# Nanobody edits against a Heyndrickxia DUF1659 protein

The target is a DUF1659 domain-containing protein from Heyndrickxia, possibly just one domain of it.

Target sequence: MAQVNLTSSRISLIFDNGVNENGKPVTKAKSFANVAASATPDAIRQFAEAYASLQQKALIRVTRTDLNDISE

Starting nanobody: EVQLVESGGGLVQPGGSLRLSCAASGFTRPTLILGWFRQAPGQEREFVALILKITNTNDYEDSAKGRFTISRDNAKNTVYLQMNSLKPEDTGVYFCAAVGARSTPGGFETYWGQGTQVTVSS

Here is the predicted structure of the unmutated complex.
């Protein structure tokens, strides 16, 4: 029977970074690796909003990326 | 009342070291973020180092990696920043920062210390 084993988890906080010289929106990302497997979506959101309060750019979105091994 | 008191700044030659301290008190709820920021004249305040419970690791801005170490003494409720191999570009006011949850759900409060000056000059 195959098993799923989380091997890495990271989050990315995406911030508004204005527009470029062509008038297109640009973003800036701040990523945090090694997110604990037990971290809930609520905890991640709270952390992201807390981090956003320490700087001036607007937080657009938060994403979580997980990498899993599929093993026997 | 929440208070953050920084100390340890000063004038140092390039290649030198300083250890900053931040004594934290008055928190009634667990902190979400605890760390250090710096601000050079005419610049925005920028991230230097954070203690992150969500990753169970510390995070550093790129130029600080390998040179700076953030740590915490939970018994003294004090955060340290050990700064080695200092460069003129590290010059600025260093602020201790904390973000704590408010009593209302989904809320938080951000606290800053007064700052401690670090000057790296020959």
């Amino acid at each position: 029977m195959a098993q799923v084993n989380l091997t890495s988890s990271r989050i990315s906080l995406i911030f508004d970074n204005g527009v470029n010289e062509n008038g297109k929106p640009v973003t800036k990302a701040k990523s945090f690796a090694n997110v604990a497997a037990s971290a809930t979506p609520d905890a991640i959101r709270q952390f992201a909003e807390a981090y956003a309060s320490l700087q001036q750019k607007a937080l657009i979105r938060v994403t979580r990326t997980d990498l899993n091994d599929i093993s026997e | 009342e929440v208070q953050l008191v920084e100390s340890g700044g000063g004038l140092v030659q390039p290649g030198g070291s300083l250890r900053l301290s931040c004594a934290a008190s008055g928190f009634t709820r667990p902190t979400l973020i605890l760390g250090w920021f710096r601000q050079a004249p005419g610049q925005e305040r920028e991230f230097v180092a954070l203690i992150l419970k969500i990753t169970n690791t510390n995070d550093y801005e790129d130029s600080a990696k390998g040179r700076f170490t953030i740590s915490r003494d939970n018994a003294k409720n004090t955060v340290y920043l050990q700064m080695n191999s200092l460069k003129p570009e590290d010059t600025g006011v260093y602020f201790c920062a904390a973000v704590g949850a408010r009593s209302t759900p989904g809320g938080f409060e951000t606290y800053w210390g007064q700052g401690t000056q670090v000057t790296v000059s020959s």

The target site combines a helical face, from A43 to Q55, with strand residues including I11, K30 and F32 and nearby loops. Numbering runs sequentially along each chain, not by an antibody scheme. Every structure and binding effect here is computed, not measured.

Each step is compared with the reference, the best design so far, initially the starting nanobody.

## Step 1: V99Y

In the binder's CDR3 loop, V99 rests against target A50 and L54. Would V99Y make the binder better?

Prediction: Probably not; it looks unchanged. The variant's placement is too uncertain for contacts to explain why.

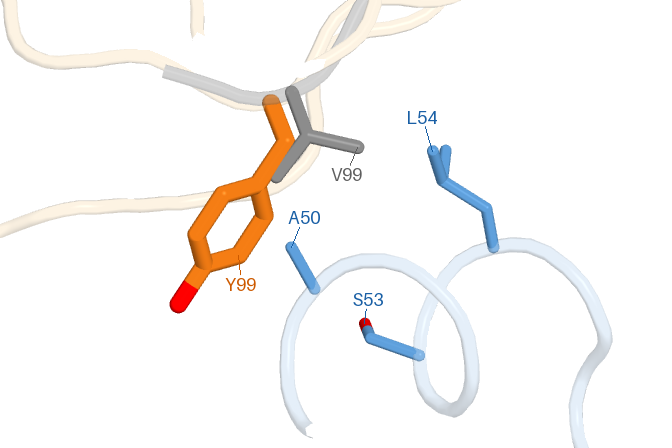
V99Y beside target A50, S53 and L54, with the old side chain gray, the new one orange and target residues blue. Here and below, any dashes link polar atoms that lie close in one sampled model; a bond that most other predictions lack is treated as absent in the text.

## Step 2: T55L

In CDR2, binder T55 touches target N34 and V35. What does T55L mean for target engagement?

Prediction: Probably no change in engagement. Leucine's contacts cannot be assigned reliably, and the reference stays.

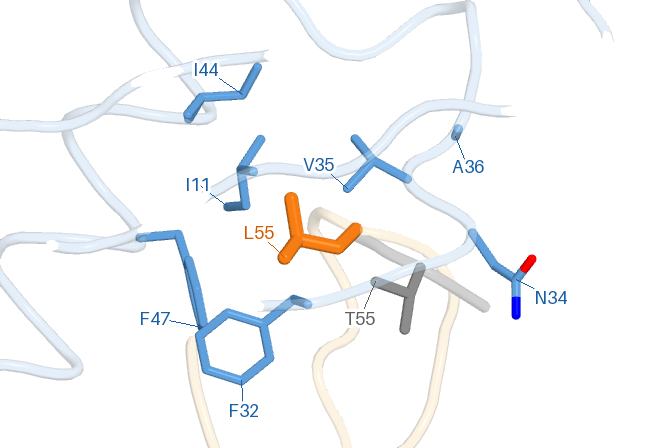
T55L with target F32, N34 and V35.

## Step 3: F108Y/T110Y

In CDR3, F108 lies against target E49 and A50, while T110 hydrogen-bonds to target S53. Does F108Y/T110Y raise, lower, or preserve binding?

Prediction: Preserves it. Y108 hydrogen-bonds to target E49 and the Q46 backbone, while Y110 touches S53 without the old bond. The new bonds may only repay the cost of displacing water.

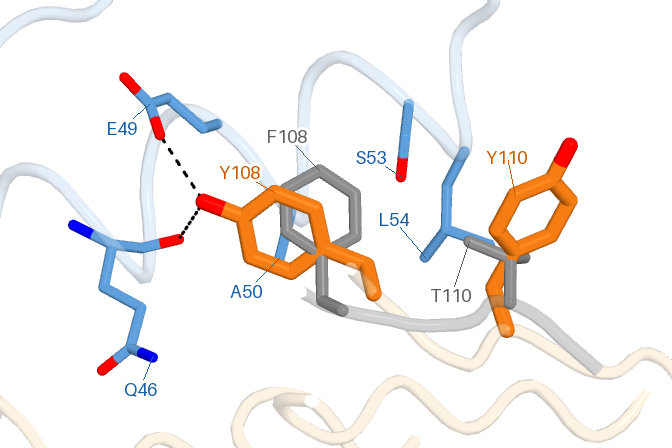
F108Y/T110Y with target Q46, E49, A50 and S53.

## Step 4: T57A/G106A/F108N

Binder T57 in CDR2 grazes target N34; in CDR3, G106 has no stable contact and F108 meets target E49 and A50. Would T57A/G106A/F108N improve the binder?

Prediction: Probably not; it looks unchanged. Neither alanine holds a contact. N108 hydrogen-bonds to the target's Q46 backbone, perhaps offsetting the lost ring.

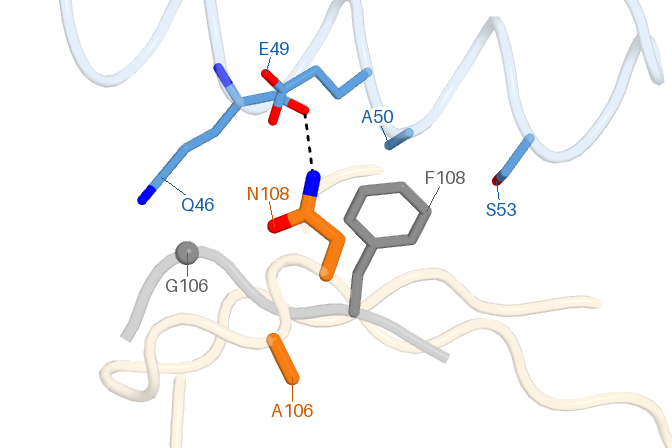
F108N and G106A with target Q46, E49 and A50.

## Step 5: I33R/I54L

CDR1's I33 contacts target F47, A50, Y51 and L54. CDR2's I54 touches target A39, I44 and F47 and shares a backbone hydrogen bond with A36. How does I33R/I54L affect engagement?

Prediction: Probably weaker engagement. No dependable pose emerges, but burying arginine's charge among largely nonpolar residues is plausibly costly.

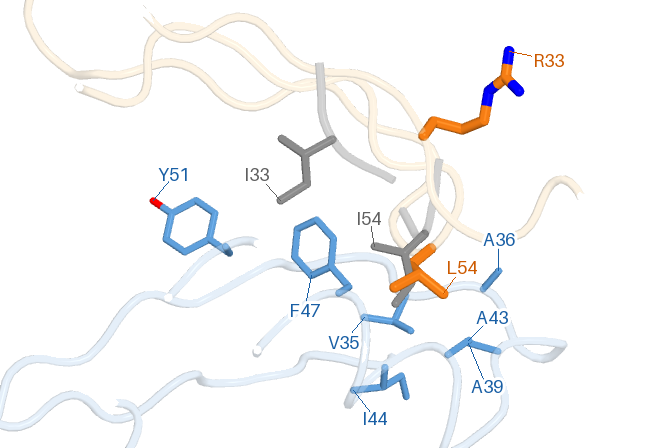
I33R/I54L with target I44, F47 and Y51.

## Step 6: I54L

Consider I54L alone, where the binder's isoleucine meets target A36, A39, I44 and F47. Does it raise, lower, or preserve binding?

Prediction: Raises it greatly, and this becomes the reference. The leucine contacts target I44 and F47, without the backbone bond. Binder D59 and G107 gain hydrogen bonds to target Y51 and Q46, respectively, though some packing elsewhere disappears. Moving the side chain's branch point may let the interface settle better. This also implicates I33R in step 5.

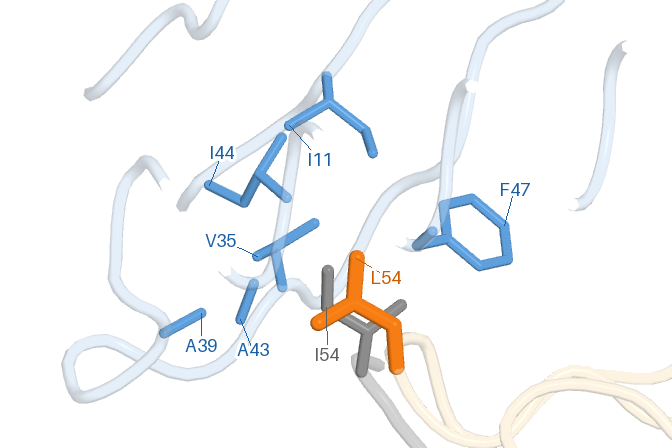
I54L with target A39, I44 and F47.

## Step 7: L32T/L54M

CDR1's L32 touches target Q46, and binder L54 sits against target I44 and F47. Would L32T/L54M make the binder better?

Prediction: Probably not; it looks worse. M54 adds target A43, but T32 only brushes target F47 and A50. Both hydrogen bonds gained in step 6 vanish, suggesting that one or both edits disturb the fit.

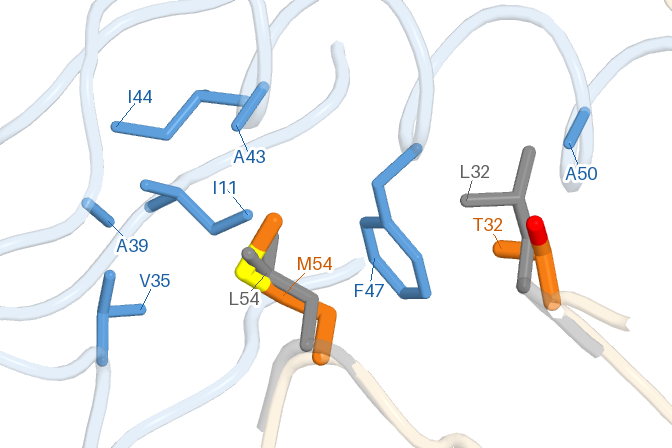
L32T/L54M with target A43, I44, F47 and A50.

## Step 8: I33W/L50F

Binder I33 meets target F47, A50, Y51 and L54, and CDR2's L50 also touches that tyrosine. What does I33W/L50F do to engagement?

Prediction: Probably much weaker engagement. The variant cannot be placed reliably; two added aromatic groups may crowd the helix.

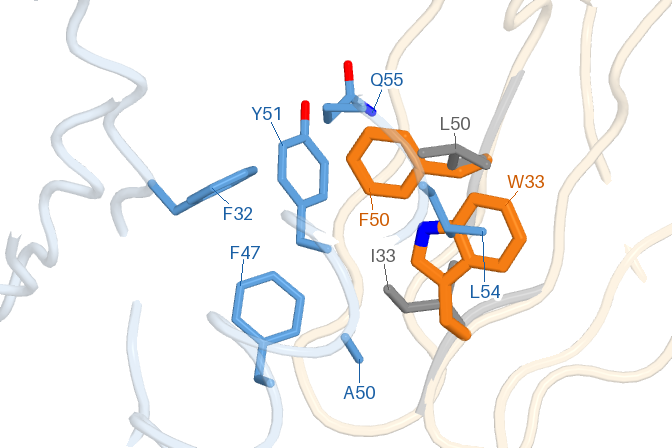
I33W/L50F laid onto the reference's pose, with target F47, Y51 and L54.

## Step 9: I33M/T55W

Binder I33 covers the same helical patch, while T55 now touches target F32. Does I33M/T55W raise, lower, or preserve binding?

Prediction: Lowers it. M33 keeps isoleucine's partners, and W55 reaches target I11, F32, V35 and F47. These broader contacts do not explain the decline.

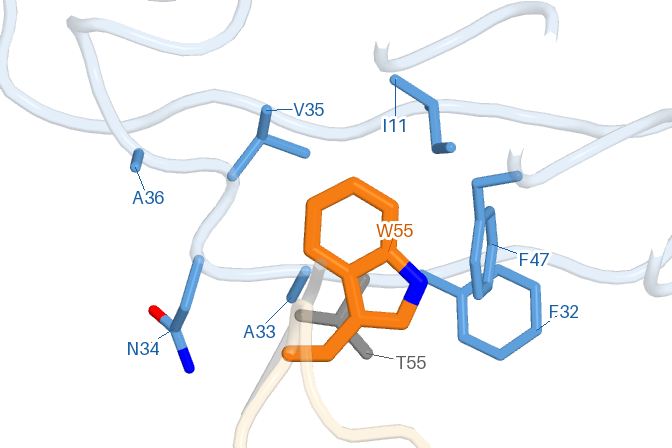
T55W with target I11, F32, V35 and F47.

## Step 10: V99T/R102T/E109R

In CDR3, V99 contacts target L54, R102 grazes target Q46, and E109 has no lasting target partner. Would V99T/R102T/E109R improve the binder?

Prediction: Probably, yes, and all three edits carry forward. T99 skims target A50 and L54, T102 and R109 hold no contact, and binder T110 gains packing against target L54. The contacts reveal neither a clear cause nor which edit matters.

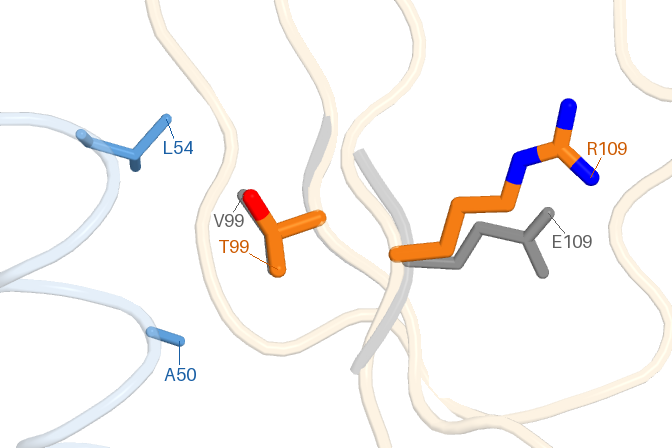
V99T and E109R with target A50 and L54.

## Step 11: A101L

CDR3's A101 lightly touches target Q46. How does A101L affect engagement?

Prediction: Probably weaker engagement. L101 packs against Q46 and the binder's G106 backbone bonds to it, but binder F108 loses target S53. The added bulk may shift the loop unfavorably.

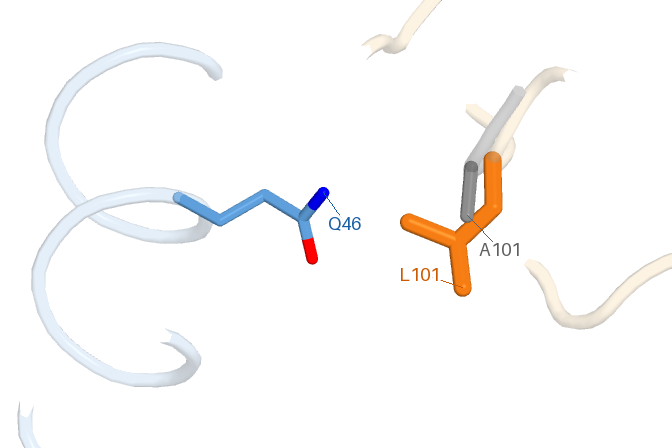
A101L with target Q46.

## Step 12: T55V/G100L

Binder T55 rests on target F32, while CDR3's G100 makes no persistent contact. Does T55V/G100L raise, lower, or preserve binding?

Prediction: Raises it, and both edits enter the reference. V55 contacts target I11, F32 and F47, and binder L54 gains target A43. Replacing threonine's hydroxyl with a methyl plausibly suits this hydrophobic patch. L100 finds no stable target partner but could contribute through loop shape.

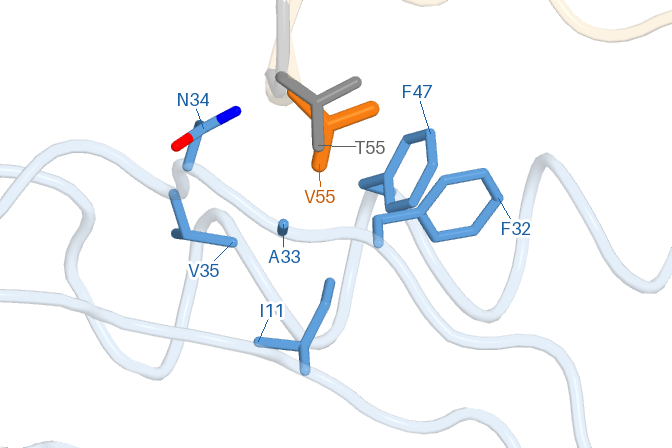
T55V with target I11, F32 and F47.

## Step 13: L32N/T57F/T99W

Binder L32 touches target Q46, T57 lies against target F32, and T99 skims target A50 and L54. Would L32N/T57F/T99W make the binder better?

Prediction: Probably not; it looks far worse. Without a trustworthy pose, the cause is unclear. Tyrosine at 99 is tolerated in step 1, so bulk there may not be the explanation.

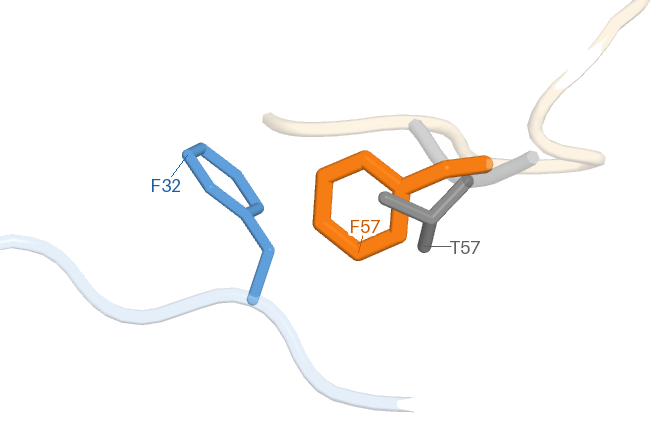
T57F laid onto the reference's pose, with target F32.

## Step 14: T99M/G107Y/F108N

In CDR3, T99 brushes target A50 and L54, G107's backbone bonds to target Q46, and F108 covers target E49, A50 and S53. What does T99M/G107Y/F108N mean for engagement?

Prediction: Probably much weaker engagement. M99 touches A50 and N108 bonds to the Q46 backbone, but Y107 loses glycine's bond. Because F108N is tolerated in step 4's combination, losing glycine's flexibility is a plausible, unproven cause.

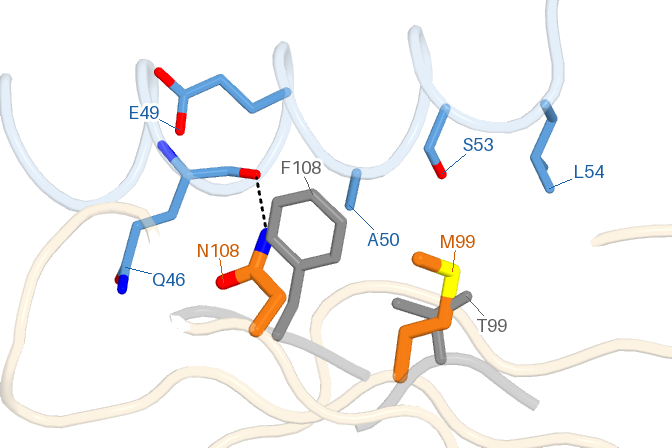
F108N and T99M with target Q46, E49, A50 and S53.

## Step 15: I33Y/V55L

Binder I33 contacts target A50, Y51 and L54, and V55 meets target I11, F32 and F47. Does I33Y/V55L raise, lower, or preserve binding?

Prediction: Lowers it sharply. Y33 adds packing and a hydrogen bond to the backbone of target F47, while L55 trades target I11 for V35. The larger side chains may strain the fit.

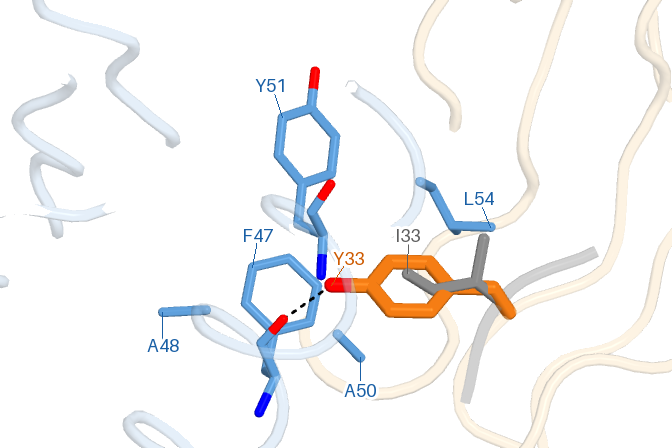
I33Y with target F47, A50, Y51 and L54.

## Step 16: T57W/D59L/A101Y

Binder T57 touches target F32, and A101 grazes target Q46. CDR2's D59 forms a salt bridge with target K30 and a hydrogen bond with Y51. Would T57W/D59L/A101Y improve the binder?

Prediction: Probably not; it looks worse. W57 loses steady contact, Y101 rests on Q46, and L59 merely packs against K30 and Y51. Losing aspartate's polar pairing likely hurts, as may bulk at 101.

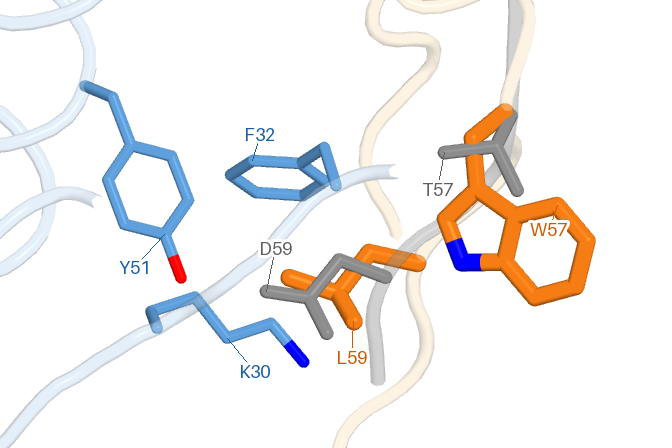
D59L and T57W with target K30, F32 and Y51.

## What does this target want from a binder?

The best design is the step 12 variant, carrying I54L/T55V/V99T/G100L/R102T/E109R. It is predicted to be far better than the start, with a confidently modelled interface.

Final sequence: EVQLVESGGGLVQPGGSLRLSCAASGFTRPTLILGWFRQAPGQEREFVALILKLVNTNDYEDSAKGRFTISRDNAKNTVYLQMNSLKPEDTGVYFCAATLATSTPGGFRTYWGQGTQVTVSS

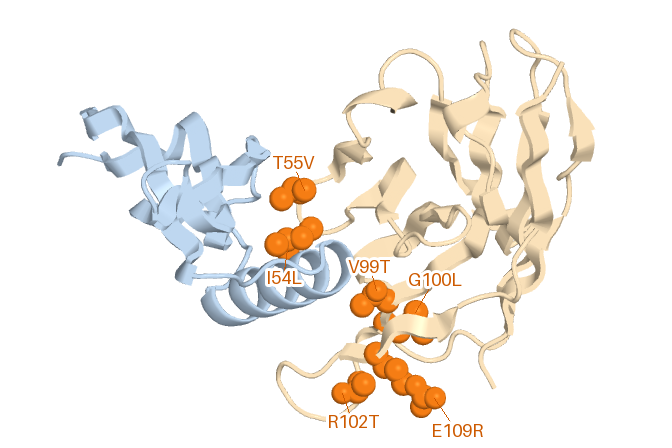
The final complex, with the target pale blue, the binder pale orange and side chains that differ from the start as orange spheres.

The predictions favor moderately sized hydrophobic side chains at the center. Leucine at binder position 54, against target A43, I44 and F47, has the clearest support. Valine at 55, against target I11, F32 and F47, and isoleucine at 33, against target A50, Y51 and L54, are favored on evidence from combined edits. Binder L50, L52 and framework F37 extend this surface.

Around it, the favored design keeps the binder's acidic D59 beside target K30 and Y51, G107's backbone bonded to target Q46, and F108 along the helix, although 108 shows some tolerance.

The predictions disfavor bulk at binder position 101 and combinations that put charge or large rings at 33 or replace D59 or G107. Extra contacts alone do not reliably improve predicted binding.